Designing a minibinder against a Granulibacter bethesdensis DUF2147 protein

The site on this DUF2147 domain-containing protein from Granulibacter bethesdensis poses a mixed chemical problem. A hydrophobic loop lies beside strands bearing aromatic and polar side chains, so a binder must cover nonpolar surface while accommodating nearby charges of both signs. All structures and outcomes described here come from computation, not experiment.

Target sequence: MIRMLSASCLNHMRCRLLQGALMAALILMPCRGWSAEPDPLLGPWLTQDREAVIELVQCKPRSDRSGQLGLCGRIKGITLDHPDDPMPVDVWGRPQCGETIIETGPRDADGHWPGRILDPRKGSWYSVSLWIGPDGNLRVRGYIGISLFGETQSWTRYHGRLRTDCLMQRMAKAD

Starting binder sequence: MSNLERLAEKLRRLESRHGEEFVRRVKAFLAEKGEDKGKFRFFFDNDDDDEAIEEMLKFLEEVEEELE

Predicted complex (target, then binder):
């Protein structure tokens, strides 16, 4: 094992390592640029009001034509006003825990993910656009009809535990 | 179809037909309301305010007639 590093390797390293080292450095630099990095929107996000966690995952686009994936947002965390309260249901009586409330198409030319968001208590769908702001937070712009009639929320990355029943402790603001 | 859904559909339709001209008219309407414009914020807060929704729908009818 250690003997494999003997004089024959060293002799080839003298003449070819100077050329090989330059080529290896160039190859390593471009190869890093080819790595697929996870989309920064993926994973769990704490809503602006700190009442819920929504997990973004890749999902099949509403249209199959492009082969591009969209995003789906599922409820993964819910705070209760009182510990004894039942877990909430949507307007159709189904559990909100695990419910898909965000569905987007592919990323657009502006780098945003257009789609729709459901208010499960009302059954109302709104248009939504998702992107990462310069602070690394998730921007969630919901609107009615045209973007002029909307608001943008900022959701923060959630680092806490996710329970299968979606129950979470209310996140307190730092004093 | 709810009044909110009717409003959303009409907004989309008029923007598709008339583009920036329509958007300019809506912005002027909201600017004219001044401090009252908050009642036309329909995302979550006023999505069941039928009076404000009907007022906006009436305005959109006027704009549609003018733009033909």
């Amino acid at each position: 094992m250690i003997r494999m590093l003997s004089a024959s390797c060293l002799n080839h390293m003298r003449c070819r390592l100077l050329q090989g080292a330059l080529m290896a450095a160039l190859i390593l630099m471009p190869c890093r640029g080819w790595s697929a990095e996870p989309d920064p929107l993926l994973g769990p996000w704490l809503t602006q009001d700190r009442e819920a966690v929504i997990e973004l995952v890749q999902c099949k686009p509403r249209s199959d034509r492009s082969g591009q994936l969209g995003l789906c947002g599922r409820i993964k965390g819910i705070t209760l006003d009182h510990p004894d309260d039942p877990m909430p249901v949507d307007v159709w009586g189904r559990p909100q825990c695990g419910e898909t409330i965000i569905e987007t198409g592919p990323r657009d030319a502006d780098g945003h993910w257009p789609g729709r968001i459901l208010d499960p208590r009302k059954g109302s769908w709104y248009s939504v656009s998702l992107w990462i702001g310069p602070d690394g937070n998730l921007r969630v712009r919901g609107y009615i009809g045209i973007s002029l009639f909307g608001e943008t929320q900022s959701w923060t990355r959630y680092h806490g535990r996710l329970r299968t029943d979606c129950l979470m402790q209310r996140m307190a603001k730092a004093d | 179809m709810s009044n909110l859904e009717r409003l959303a559909e009409k907004l989309r339709r008029l923007e598709s037909r008339h583009g920036e001209e329509f958007v300019r008219r809506v912005k002027a309407f909201l600017a004219e309301k001044g401090e009252d414009k908050g009642k036309f914020r329909f995302f979550f807060d006023n999505d069941d305010d039928d009076e404000a929704i009907e007022e906006m729908l009436k305005f959109l009818e006027e704009v549609e007639e003018e733009l033909e």

The binder has 68 residues, and every residue numbered above 100 belongs to the target. Initially, the binder's helices cover the loop from Ile144 to Phe149, while its own loop sets Phe43 and Phe44 against Tyr126. Each mutant is compared with the parent sequence, the best design up to that point.

The F43I, F44L mutant is predicted to bind less tightly than the parent sequence. Phe43 lies against Tyr126, Gly142 and Tyr143, whereas isoleucine only grazes Ile144. Residue 44 gives up Asp119, Tyr126 and a backbone hydrogen bond to Lys122 for contact with Phe149. The binder shifts, and the smaller side chains probably cover the strands less well.

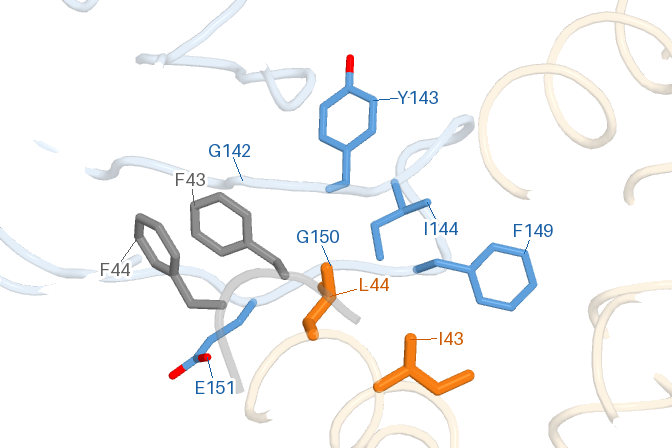
F43I and F44L near target Ile144 and Phe149, with the old binder laid onto the new pose, old side chains gray, new ones orange and target residues blue. These views use one predicted model apiece and draw its polar contacts as dashes; a bond that most other predictions lack is treated as absent in the text.

Introducing F44I and D47Y lowers the predicted affinity. Ile44 keeps only the Tyr126 contact, and Tyr47 loses the aspartate's salt bridge to Lys122 and hydrogen bond to Tyr126. The binder moves, and its new contacts with Ile144 and Gly150 apparently do not compensate.

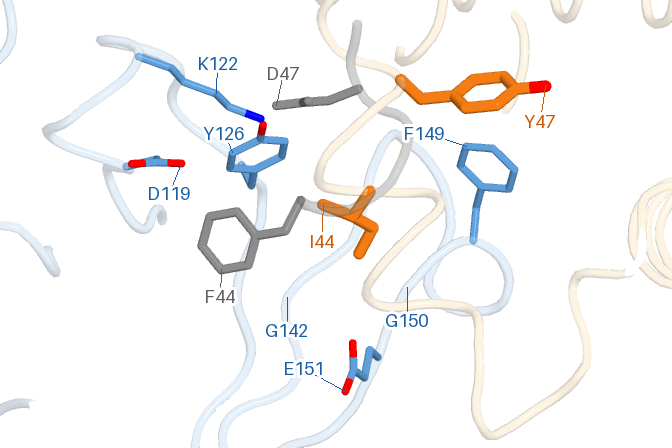
F44I and D47Y near target Asp119, Lys122 and Tyr126.

G38K with F43R is predicted to make a far tighter binder. Lys38 makes no lasting contact and Arg43 only brushes Glu151, but the binder settles differently. Phe42 takes over the former site of Phe43, also touches Ile144, and forms a backbone-to-backbone hydrogen bond with Phe149. Phe44 now lies on Val140, Glu151 and Gln153, Asp48 pairs with Lys122, and Leu7 and Ala8 reach Ile144. This rearrangement probably explains the gain, although neither replacement can be credited alone. The mutant becomes the parent sequence.

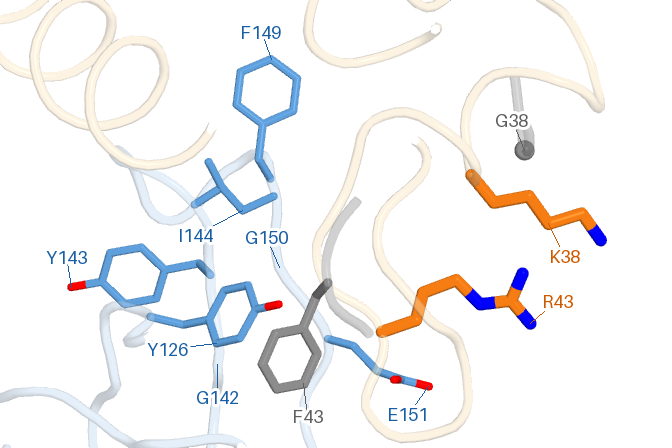
G38K and F43R, with target Tyr126, Phe149 and Glu151.

The F42E, F44L mutant is predicted to bind far less tightly. Glu42 retains none of the ring's contacts, and Leu44 moves from the strands to Ile144 and Phe149 as the binder shifts. A carboxylate is costly to remove from water and probably suits the largely nonpolar Phe42 site poorly.

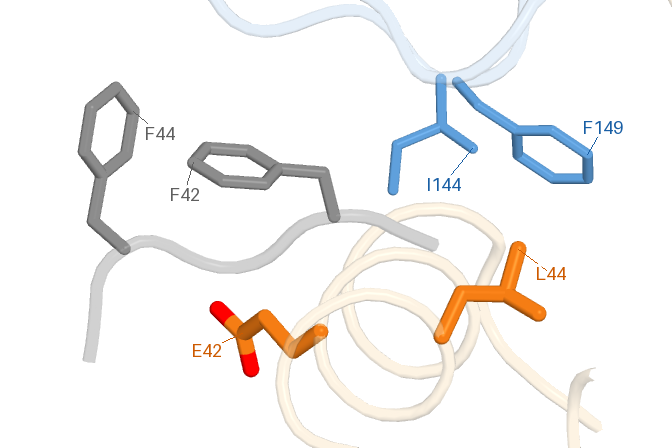
F42E and F44L with target Ile144 and Phe149, the old binder superimposed on the new pose.

Introducing A8L and D48E sharply lowers the computed affinity. In the parent sequence, Ala8 touches Ile144, while Asp48 bonds to Lys122 and Tyr126. Larger side chains might crowd either site, but the mutant cannot be placed reliably, so the cause is uncertain.

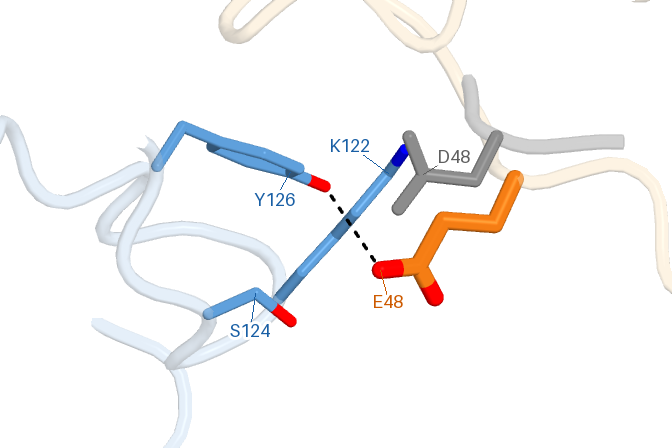
D48E near target Lys122, Ser124 and Tyr126.

K27W with F42A is expected to make a far looser binder. No dependable arrangement emerges. Alanine removes the ring that spans Tyr126 to Ile144, a plausible cause, although bulky tryptophan might also disturb the place where Lys27 meets Leu148.

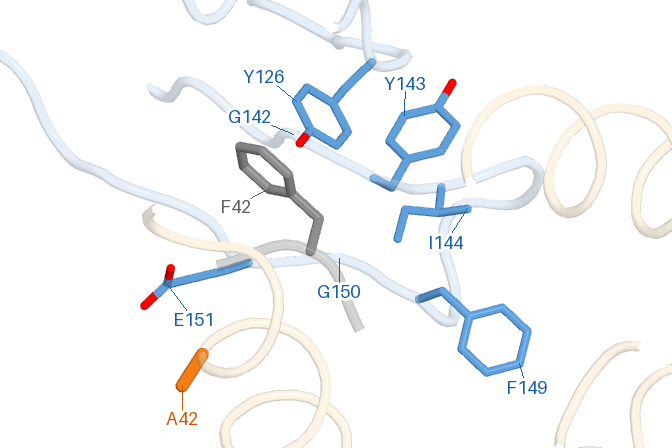
F42A laid onto the earlier pose, near target Tyr126, Gly142, Tyr143 and Ile144.

The R41L, D48Y mutant is modelled as binding less tightly. Leu41 still touches Phe149 but lacks the arginine's hydrogen bond to the Gly150 backbone. Tyr48 scarcely reaches Tyr126 and loses the aspartate's polar bonds. Asp47 pairs with Lys122 instead, apparently without making up the loss.

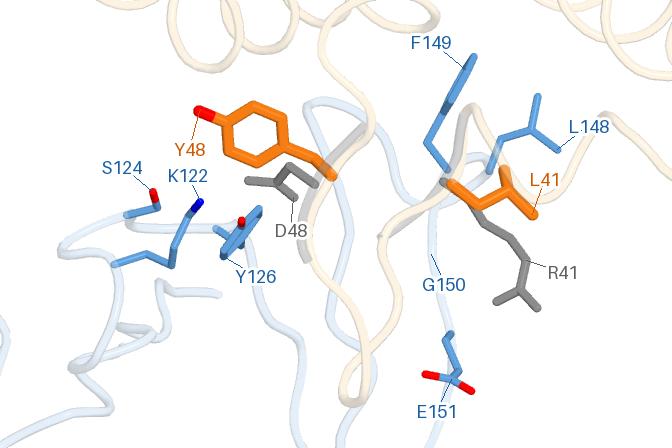
R41L and D48Y near target Lys122, Tyr126, Phe149 and Gly150.

Introducing L11Y and F42R greatly lowers the predicted affinity. Leu11 normally nestles among Ile144, Gly145, Ile146 and Phe149. Tyrosine may be too large there, and arginine brings a charge to the Phe42 site, but without a reliable model of the complex both reasons are tentative.

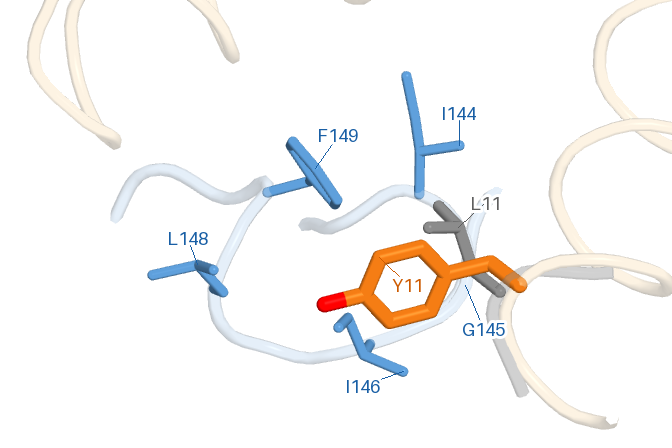
L11Y laid onto the earlier pose, near target Ile144, Ile146 and Phe149.

R12F with D47T is computed to make a far looser binder. Arg12 rests on Gly145, and Asp47 only skims Lys122. These modest contacts do not explain so large a loss, and the mutant's placement is uncertain.

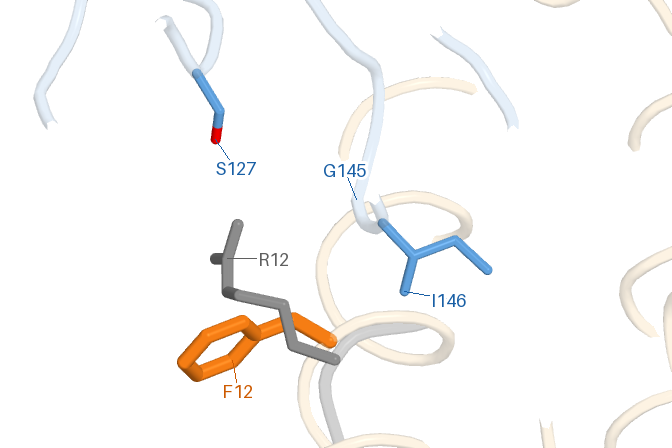
R12F near target Ser127, Gly145 and Ile146.

The L11I, V26M mutant is predicted to bind about as tightly as the parent sequence. Residue 11 loses Ile144 and residue 26 loses Leu148, but both remain hydrophobic and touch Phe149, which may suffice. Neither replacement is carried forward.

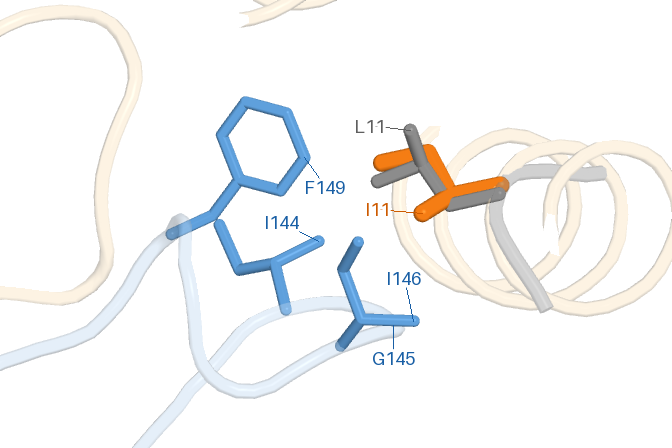
L11I near target Ile144, Gly145, Ile146 and Phe149.

Introducing K27G and R43H sharply lowers the expected affinity. Gly27 loses the lysine's contact with Leu148 and may destabilize its helix. His43 engages more of the target than arginine does, reaching Lys122, Gly142, Glu151 and Gln153, but Phe42 loses Tyr126 and Gly142. The histidine may be competing with its neighbor for the same surface.

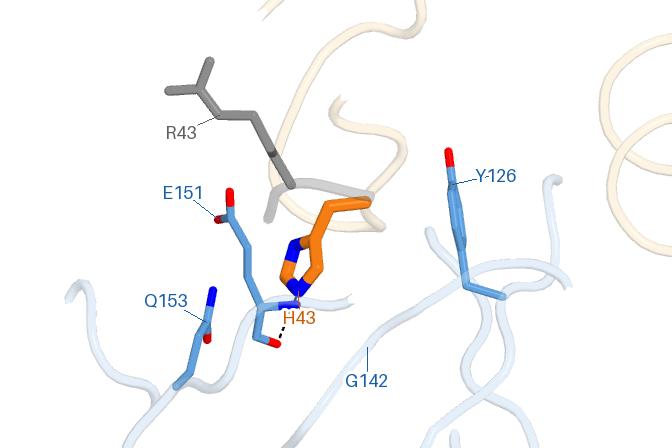
R43H near target Tyr126, Gly142, Glu151 and Gln153.

K10L with R12Q is predicted to make a looser binder. Residue 10 has no stable target contact in either form, while Gln12 stays against Gly145 and adds a hydrogen bond to its backbone. The contacts do not account for the decline.

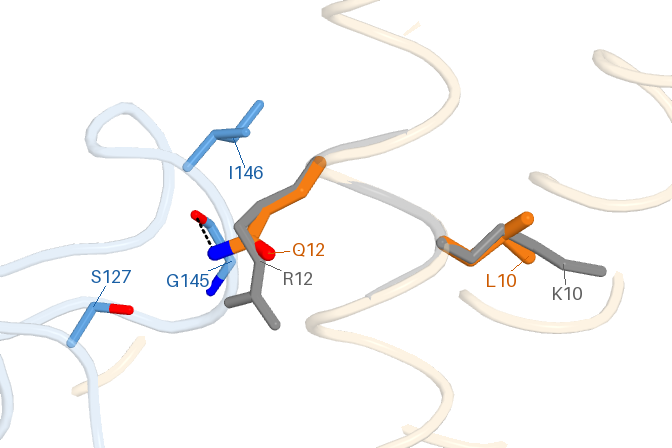
K10L and R12Q with target Ser127, Gly145 and Ile146, the old binder superimposed on the new pose.

The L4I, L11M mutant is computed to bind far less tightly. Residue 4 still touches Tyr126 and Ile144, and residue 11 keeps all its loop partners, so lost contacts are not the explanation. Altered branching or methionine's flexibility may matter.

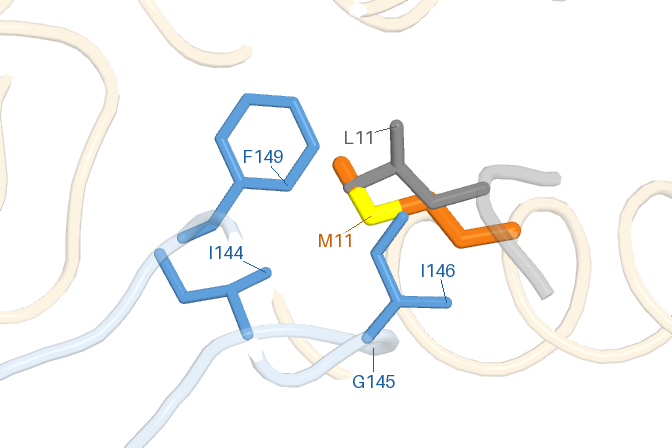
L11M near target Ile144, Gly145, Ile146 and Phe149.

Introducing S2T and R41F raises the predicted affinity. Residue 2 makes no steady contact before or after. Phe41 gives up the hydrogen bond to Gly150 but covers Leu148 as well as Phe149, and Arg43 now rests against Glu151. Broader coverage of the hydrophobic loop is the likely benefit, although R41F is not tested alone. Both replacements enter the parent sequence.

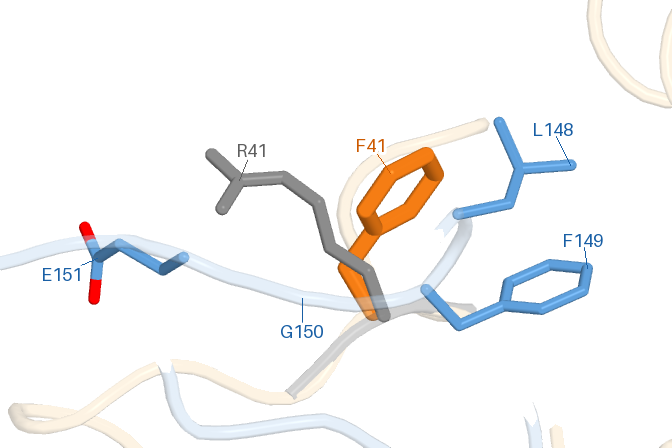
R41F near target Leu148, Phe149, Gly150 and Glu151.

K37P with F44W is expected to make a looser binder. Trp44 keeps the phenylalanine's partners and adds Ile117 and a hydrogen bond to the Glu151 backbone, while Arg43 loses Glu151. Residue 37 has no lasting target contact in either form, but proline may distort its helix, so the loss cannot be assigned to tryptophan.

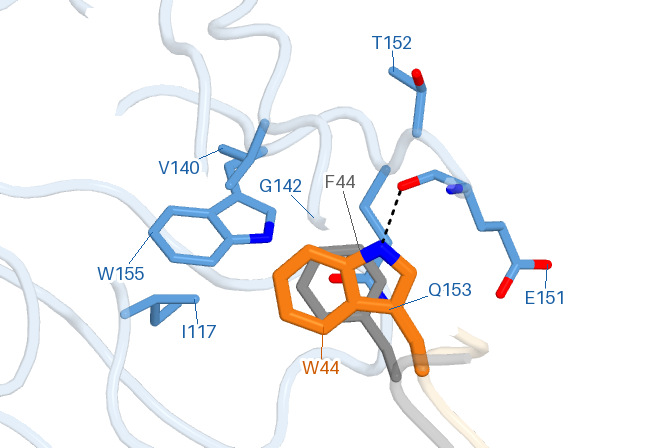
F44W near target Ile117, Val140, Glu151 and Gln153.

The best design carries S2T, G38K, R41F and F43R. Its interface is modelled with confidence, and it is predicted to bind far more tightly than the starting binder.

Final binder sequence: MTNLERLAEKLRRLESRHGEEFVRRVKAFLAEKGEDKKKFFFRFDNDDDDEAIEEMLKFLEEVEEELE

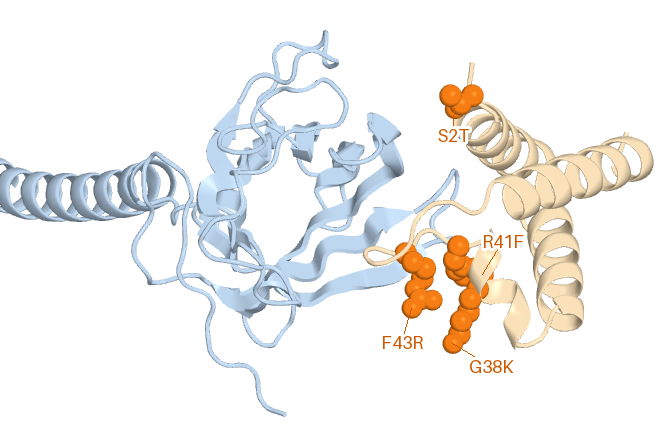
The final complex, with the target pale blue, the binder pale orange and side chains that differ from the start as orange spheres.

The predictions favor a binder that surrounds the target's hydrophobic loop with nonpolar side chains: Leu4, Leu7 and Leu11 around Ile144, and Val26, Leu30, Phe40, Phe41 and Met56 around Phe149. Along the strands, they favor Phe42 against Tyr126 and Gly142, and Phe44 against Val140, Glu151 and Gln153, each supported by a backbone hydrogen bond. Between those rings, Arg43 meets Glu151 and leaves the Phe42 site free, while Asp48 offers a short acidic side chain to Lys122 and Tyr126.

Because the replacements come in pairs, the cautions are less certain. The predictions argue against a small or charged residue at binder position 42, tyrosine or methionine at 11, a larger residue at 48, replacement of Arg12, and new glycines or prolines in the helices.